Target, a cupin 2 conserved barrel domain-containing protein from Onygenales: MSTQPAQRYITTHNSTGASVFDTTIPTTVPEIEFPGGQATLTVDYATEGFPTSLSDNRDIEIYKKHLATPPGIVLENGTVMRRVALKPGWTSPMYRTMSIDIGVIVDGSVELVLDSGESRLLNRGDVFVQRATMHKWRNASSTEPVTILGFIQPCAPLEVAGKLLEEEHPA

Starting binder, a 117-residue nanobody (VHH): EVQLVESGGGLVQPGGSLTLSCAASGFTFSRYDYAWYRQAPGKKRELVAHIDIDGTIYYMDSVKGRFTISRDNAKNSVYLQMNSLRAEDTAVYYCAAFRVFDGPRSWGQGTLVTVSS

Backbone model:
Amino acid sequence: MSTQPAQRYITTHNSTGASVFDTTIPTTVPEIEFPGGQATLTVDYATEGFPTSLSDNRDIEIYKKHLATPPGIVLENGTVMRRVALKPGWTSPMYRTMSIDIGVIVDGSVELVLDSGESRLLNRGDVFVQRATMHKWRNASSTEPVTILGFIQPCAPLEVAGKLLEEEHPA
Amino acid sequence: EVQLVESGGGLVQPGGSLTLSCAASGFTFSRYDYAWYRQAPGKKRELVAHIDIDGTIYYMDSVKGRFTISRDNAKNSVYLQMNSLRAEDTAVYYCAAFRVFDGPRSWGQGTLVTVSS
Repeated sequence: MSTQPAQRYITTHNSTGASVFDTTIPTTVPEIEFPGGQATLTVDYATEGFPTSLSDNRDIEIYKKHLATPPGIVLENGTVMRRVALKPGWTSPMYRTMSIDIGVIVDGSVELVLDSGESRLLNRGDVFVQRATMHKWRNASSTEPVTILGFIQPCAPLEVAGKLLEEEHPA
Repeated sequence: EVQLVESGGGLVQPGGSLTLSCAASGFTFSRYDYAWYRQAPGKKRELVAHIDIDGTIYYMDSVKGRFTISRDNAKNSVYLQMNSLRAEDTAVYYCAAFRVFDGPRSWGQGTLVTVSS
């Protein structure tokens, strides 16, 4: 597949109220190299609040701030749309975020492996919904990266099996 | 709320040294990875050094042997010791806090390092 940077388009309204494309934000999204060089990410949009306020381009102005200072995977009062590319042959650590993560495999394939030992191979076009589950991503291809697009929102506190779940990543 | 404040930037001659500091507040310091990034005018922001919660360290190739990242969990601080500075090290340096696959959770406002004769 092409290694050309993916484009992100934003629509808005002009002074007469007609729908147009925004030109104040470049269509290429800055990449952030993850330590160790095994992954890159982009933050393709981010909103705060629900319902999202679009008046006076408030959402666009909020996103401009997040472009300058990217949020983490979970934005406490909002939604993050992010794209992650994993190098061939790499397996992420096992981790949990306190969120609902809704996403799709854009290109390549990846295993979604849960702490129970269950796993599913997700191919291009497959969607996932993760509900604060402890998981890891395994790119078993020796030659092809995988690109995962996700929409992440915080979840309310969640108790499972008598324990309040928390954000976790390996020590 | 999470805050990172960088300090220690300044003007230095080639071959000189600076120590950058990053003070963290508003979260449990010891549960995060930390990194220094830098951005020169017209360039991408690039990863310089990273230190994880276990003390595992990564450096970009051009700074290996010259820069040292460290963390002090008791002082909630991250440091970048920069030695043998070169003109190409001129940039605004940013401290960032991470969780794995979280990307930078927070950034400081940056501290300018200028290496000039």

All structures and effects on binding described here are computed predictions, not laboratory measurements. Residues are numbered sequentially along each chain, without an antibody numbering scheme.

The site consists mostly of loops. Binder Leu47, His50 and Phe98 gather around target Pro35, with binder Tyr58 against neighbouring Gly36. CDR3 also reaches target Ile73, Arg82, Tyr95, Glu167 and His169, while framework Trp107 lies on target Thr69 and Pro70. Each variant is compared with the parent sequence, the best design at that point.

## Variant 1: Gly103→Tyr

Gly103→Tyr in CDR3 is predicted to be harmful. The glycine only grazes target Phe34, Leu41 and Arg82, and with tyrosine the binder cannot be placed reliably. There may be too little room for a ring.

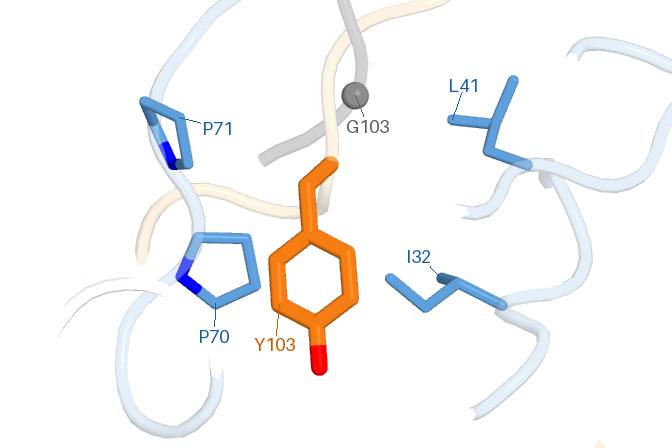
Gly103→Tyr, with the old residue in gray, the new one in orange, and target Ile32, Leu41, Pro70 and Pro71 in blue. These views use one predicted model apiece and draw its polar contacts as dashes; a bond that most other predictions lack is treated as absent in the text.

## Variant 2: Arg105→Leu

With Arg105→Leu in CDR3, the modelled interaction gets weaker. Arginine forms a salt bridge with target Glu167, whereas the leucine variant has no dependable pose. Losing the positive charge is a plausible cause.

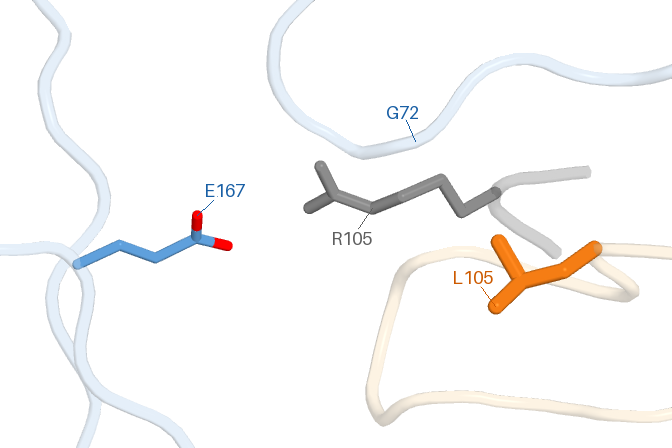
Arg105→Leu with target Gly72 and Glu167.

## Variant 3: Pro104→Leu

The CDR3 substitution Pro104→Leu is predicted to be damaging. Proline rests against target Ile32, and the leucine complex is too uncertain to interpret. Since both residues are nonpolar, proline's compact shape or its restraint on the backbone may be what matters.

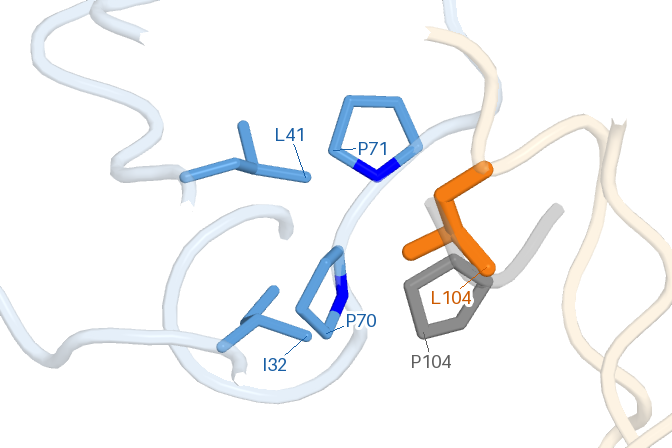
Pro104→Leu with target Ile32, Leu41, Pro70 and Pro71.

## Variant 4: Phe101→Tyr

Phe101→Tyr in CDR3 makes the modelled interaction stronger and enters the parent sequence. Phenylalanine lies against target Leu86, Trp90, Ser92 and Tyr95. Tyrosine keeps Tyr95, meets His169 and hydrogen bonds to Glu167, suggesting that a hydroxyl lets the ring use this polar part of the site.

Elsewhere, binder His50 gains a hydrogen bond to the target Gly36 backbone, and binder Arg99 stops packing against target His169.

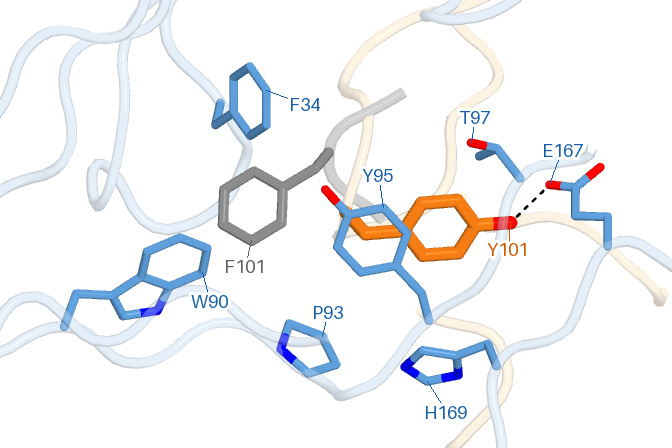
Phe101→Tyr with target residues including Trp90, Tyr95, Glu167 and His169.

## Variant 5: Arg105→Leu

In the Tyr101 background, Arg105→Leu is predicted to be harmful. Arginine's packing against target Gly72 and salt bridge to Glu167 give way to a backbone-to-backbone hydrogen bond with Gly72. Binder Tyr101 also switches its hydrogen bond from target Glu167 to His169. The new contacts apparently do not make up for removing a cation near an acidic residue.

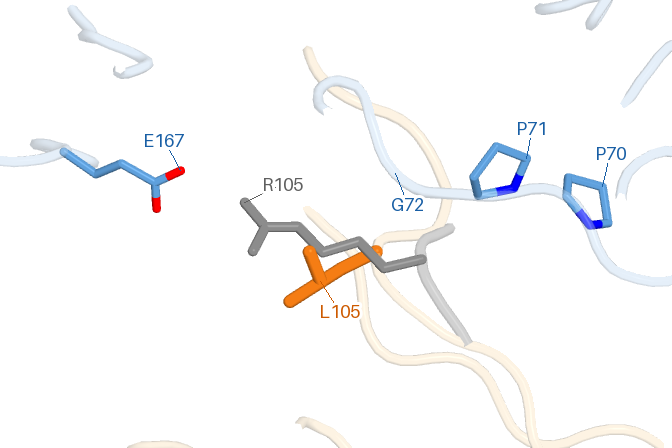
Arg105→Leu with target Pro70, Pro71, Gly72 and Glu167.

## Variant 6: Asp102→Glu

With Asp102→Glu in CDR3, the modelled interaction gets much stronger, and the substitution is carried forward. Both acids contact target Ile73, hydrogen bond through their backbone to Arg82 and sit near the like-charged Glu167.

Glutamate adds packing against target Gly72 and a hydrogen bond to the Ile73 backbone, and binder Tyr101 now touches Ile73 too. The extra methylene may let the carboxylate reach this loop while leaving Tyr101 well seated.

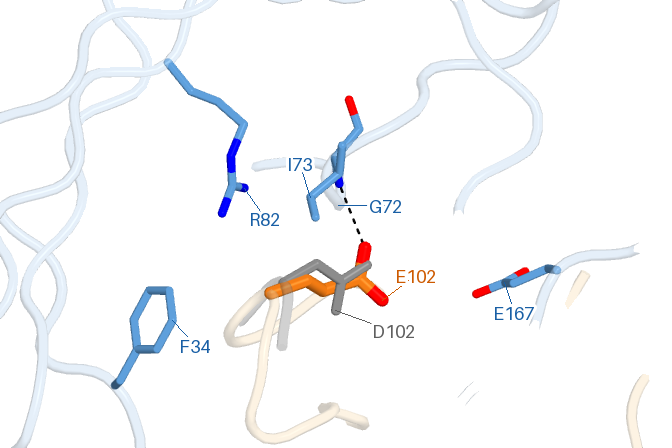
Asp102→Glu with target Phe34, Gly72, Ile73, Arg82 and Glu167.

## Variant 7: Gly103→Leu

Gly103→Leu is predicted to be severely damaging. Glycine makes only glancing contact with target Phe34, and leucine leaves no trustworthy pose. Together with the tyrosine result, this suggests that the position needs glycine's small size or backbone freedom.

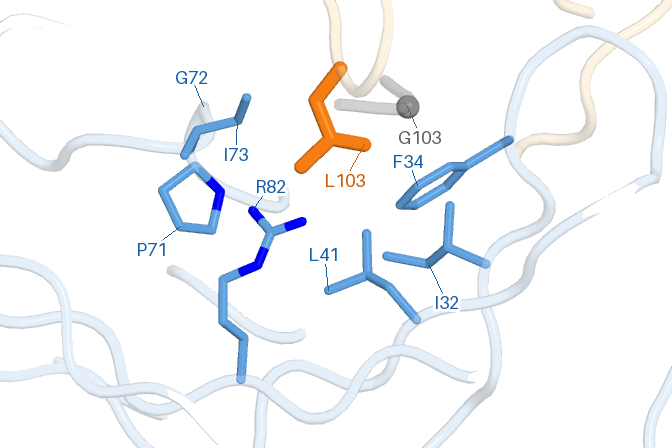
Gly103→Leu with target residues including Ile32, Phe34, Leu41 and Arg82.

## Variant 8: Glu102→Phe

After Glu102→Phe, the modelled interaction is far weaker. Glutamate engages target Gly72 and Ile73, but the phenylalanine variant cannot be positioned with confidence. A bulky ring unable to hydrogen bond probably suits this stretch of target backbone poorly.

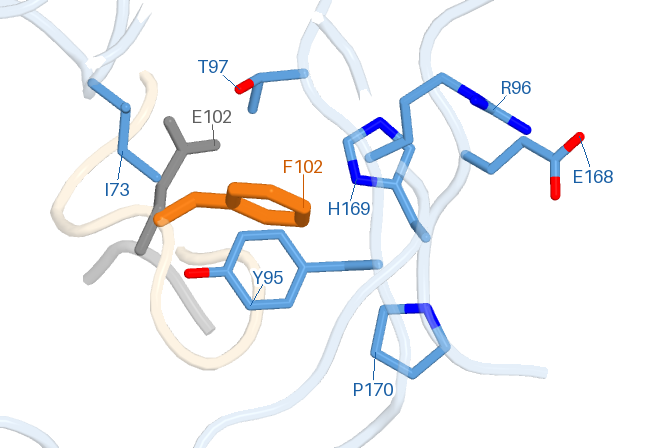
Glu102→Phe with target residues including Ile73, Tyr95 and His169.

## Variant 9: Phe98→Val

Phe98→Val in CDR3 is predicted to be tolerated, with no clear gain, so the parent sequence keeps phenylalanine. Either side chain lies against target Pro35, and a smaller hydrophobic group seems sufficient in this background. Binder Arg105 picks up contact with target Gly72, while binder His50 loses its hydrogen bond to Gly36.

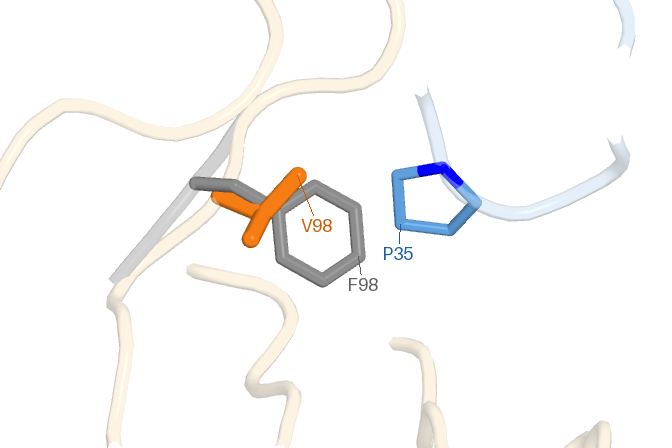
Phe98→Val with target Pro35.

## Variant 10: Arg105→Lys

Arg105→Lys is predicted to be advantageous and joins the parent sequence. The salt bridge to target Glu167 disappears, and lysine merely brushes Pro70, Pro71 and Gly72, so its own contacts do not explain the gain.

Farther away, binder Leu47 gains packing against target Glu33 and Phe34, and binder Tyr58 against Pro35, although the His50 hydrogen bond to Gly36 is lost. Lysine may preserve a useful charge while letting the binder settle onto the Pro35 loop.

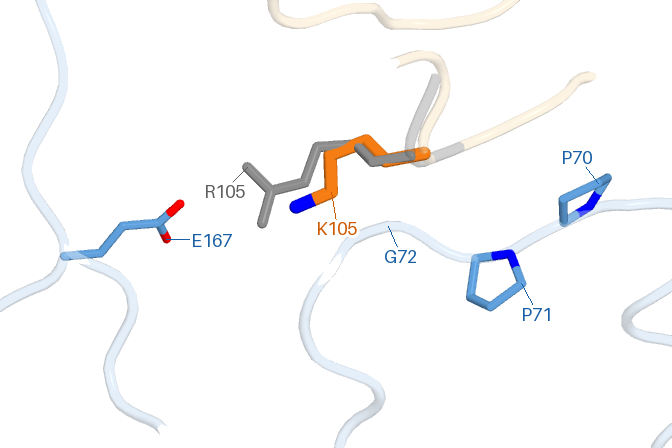
Arg105→Lys with target Pro70, Pro71, Gly72 and Glu167.

## Variant 11: Tyr101→Phe

Tyr101→Phe makes the modelled interaction much weaker. Tyrosine sits among target Ile73, Pro93, Tyr95 and His169 and hydrogen bonds to Glu167; with phenylalanine, no reliable arrangement emerges. Only the hydroxyl is removed, which supports a role for it in anchoring the ring.

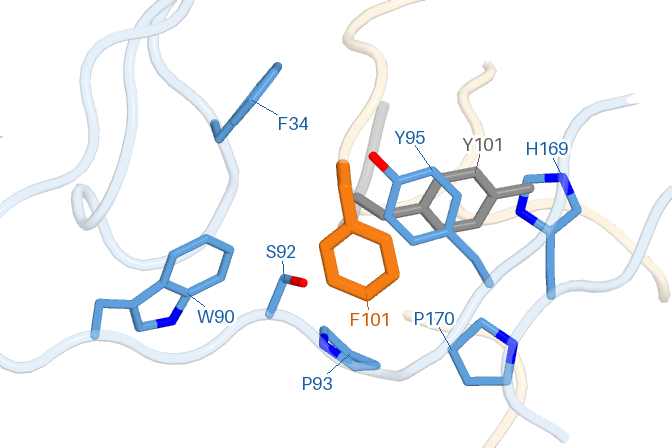
Tyr101→Phe with target residues including Trp90, Pro93, Tyr95 and His169.

## Variant 12: Phe98→Val

With Lys105 in place, Phe98→Val is predicted to be very harmful. Phenylalanine now spans target Phe34 and Pro35, while valine reaches only Pro35. The recently gained contacts of binder Leu47 and Tyr58 also vanish. The ring appears to support this closer fit, so a substitution tolerated in one background can be costly in another.

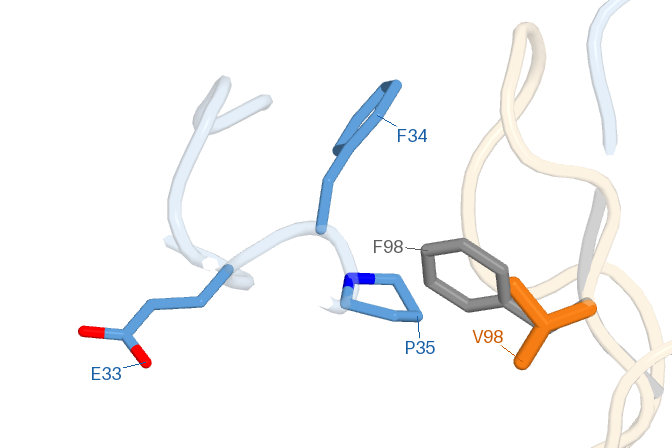
Phe98→Val with target Glu33, Phe34 and Pro35.

## Variant 13: His50→Asn

His50→Asn in CDR2 leaves the modelled interaction far weaker. Asparagine keeps histidine's contact with target Pro35 and adds a hydrogen bond to the Gly36 backbone, while binder Trp107 gains contact with target Ile32.

However, binder Leu47 comes away from target Glu33 and Phe34, and Tyr58 from Pro35. That packing seems to be worth more than the added hydrogen bond.

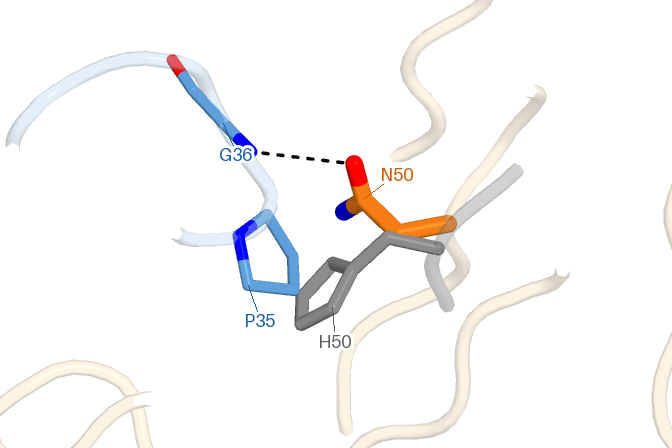
His50→Asn with target Pro35 and Gly36.

## Variant 14: Glu102→Phe

In the Lys105 background, Glu102→Phe is predicted to be highly damaging. The binder shifts, and the ring lodges among target residues including Phe34, Ile73, Val84, Leu86, Trp90 and Tyr95.

The backbone bond to target Arg82 survives, but glutamate's hydrogen bond to Ile73 is gone, and binder Leu47 and Tyr58 lose part of their packing. Burying the ring may come at the expense of the wider interface.

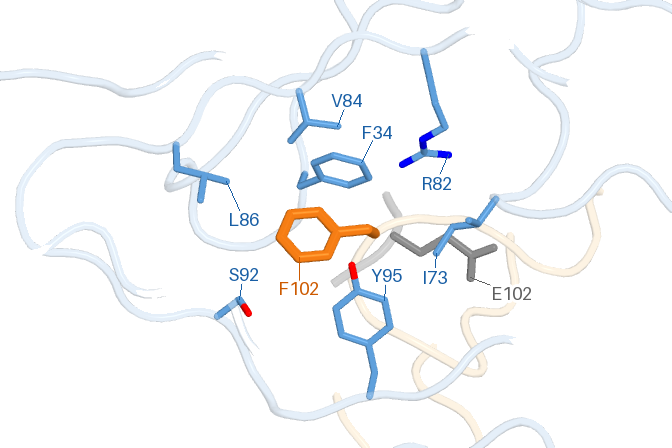
Glu102→Phe with target residues including Phe34, Ile73, Val84, Leu86 and Tyr95.

## Variant 15: Glu102→Ser

Glu102→Ser weakens the modelled interaction. Serine retains contact with target Ile73 and the backbone bond to Arg82, but lacks the Gly72 packing and the hydrogen bond to Ile73. Binder Tyr101 also loses touch with Ile73. Serine is polar, but probably too short.

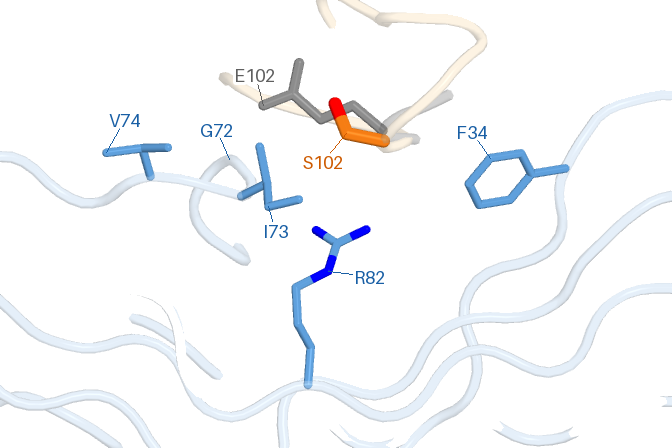
Glu102→Ser with target Phe34, Gly72, Ile73, Val74 and Arg82.

## Variant 16: Glu102→Asp

Glu102→Asp is predicted to be harmful. Here aspartate keeps glutamate's contacts with target Gly72 and Ile73, including the hydrogen bond, and even adds a salt bridge to Arg82. Its own contacts therefore do not account for the result. As with serine, binder Tyr101 parts from target Ile73, hinting that glutamate's length helps position its neighbour.

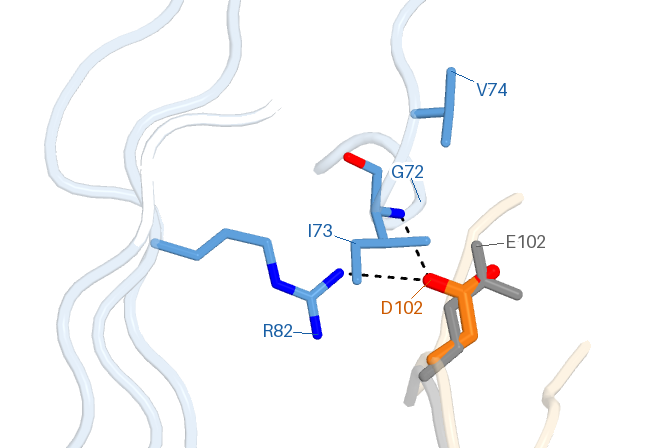
Glu102→Asp with target Gly72, Ile73, Val74 and Arg82.

## Variant 17: Lys105→Leu

With Lys105→Leu, the modelled interaction gets much weaker. Both residues only skim the target around Pro70 and Gly72. Binder His50 and Tyr101 gain hydrogen bonds to target Gly36 and His169 respectively, but the Leu47 and Tyr58 packing that arrived with lysine is lost. Leucine fares worse than either basic residue, consistent with a preference for positive charge even without a salt bridge.

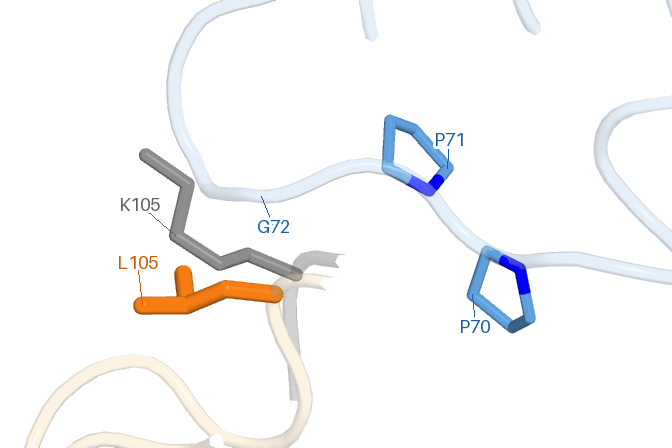
Lys105→Leu with target Pro70, Pro71 and Gly72.

## Final design

The best design is variant 10, carrying Phe101→Tyr/Asp102→Glu/Arg105→Lys. Its interface is predicted with confidence, and its modelled interaction is much stronger than that of the starting binder.

Final sequence: EVQLVESGGGLVQPGGSLTLSCAASGFTFSRYDYAWYRQAPGKKRELVAHIDIDGTIYYMDSVKGRFTISRDNAKNSVYLQMNSLRAEDTAVYYCAAFRVYEGPKSWGQGTLVTVSS

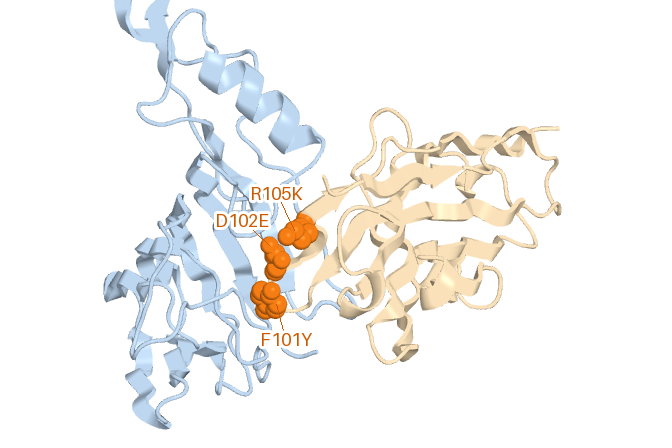
The whole final complex, with the target in pale blue, the binder in pale orange and the side chains that differ from the start as orange spheres.

## What this target wants

The predictions favor a CDR3 with tyrosine at 101, whose ring packs near target Tyr95 while its hydroxyl bonds to Glu167. At 102 they favor glutamate, long and polar, against target Gly72 and Ile73. Glycine at 103 and proline at 104 are best retained, and at 105 lysine is preferred to arginine.

Around target Glu33 to Gly36, they favor close packing from binder Leu47, His50, Tyr58 and Phe98, with the rings at 50 and 98 kept. The roles of Leu47 and Tyr58 are inferred from contacts alone, as neither is substituted.

The substitutions to avoid are bulky residues at 103, leucine at 104 or 105, phenylalanine at 101 or 102, and shorter side chains at 102. In these models, an extra hydrogen bond or salt bridge does not pay off when established packing against the target's Pro35 loop or Ile73 is lost.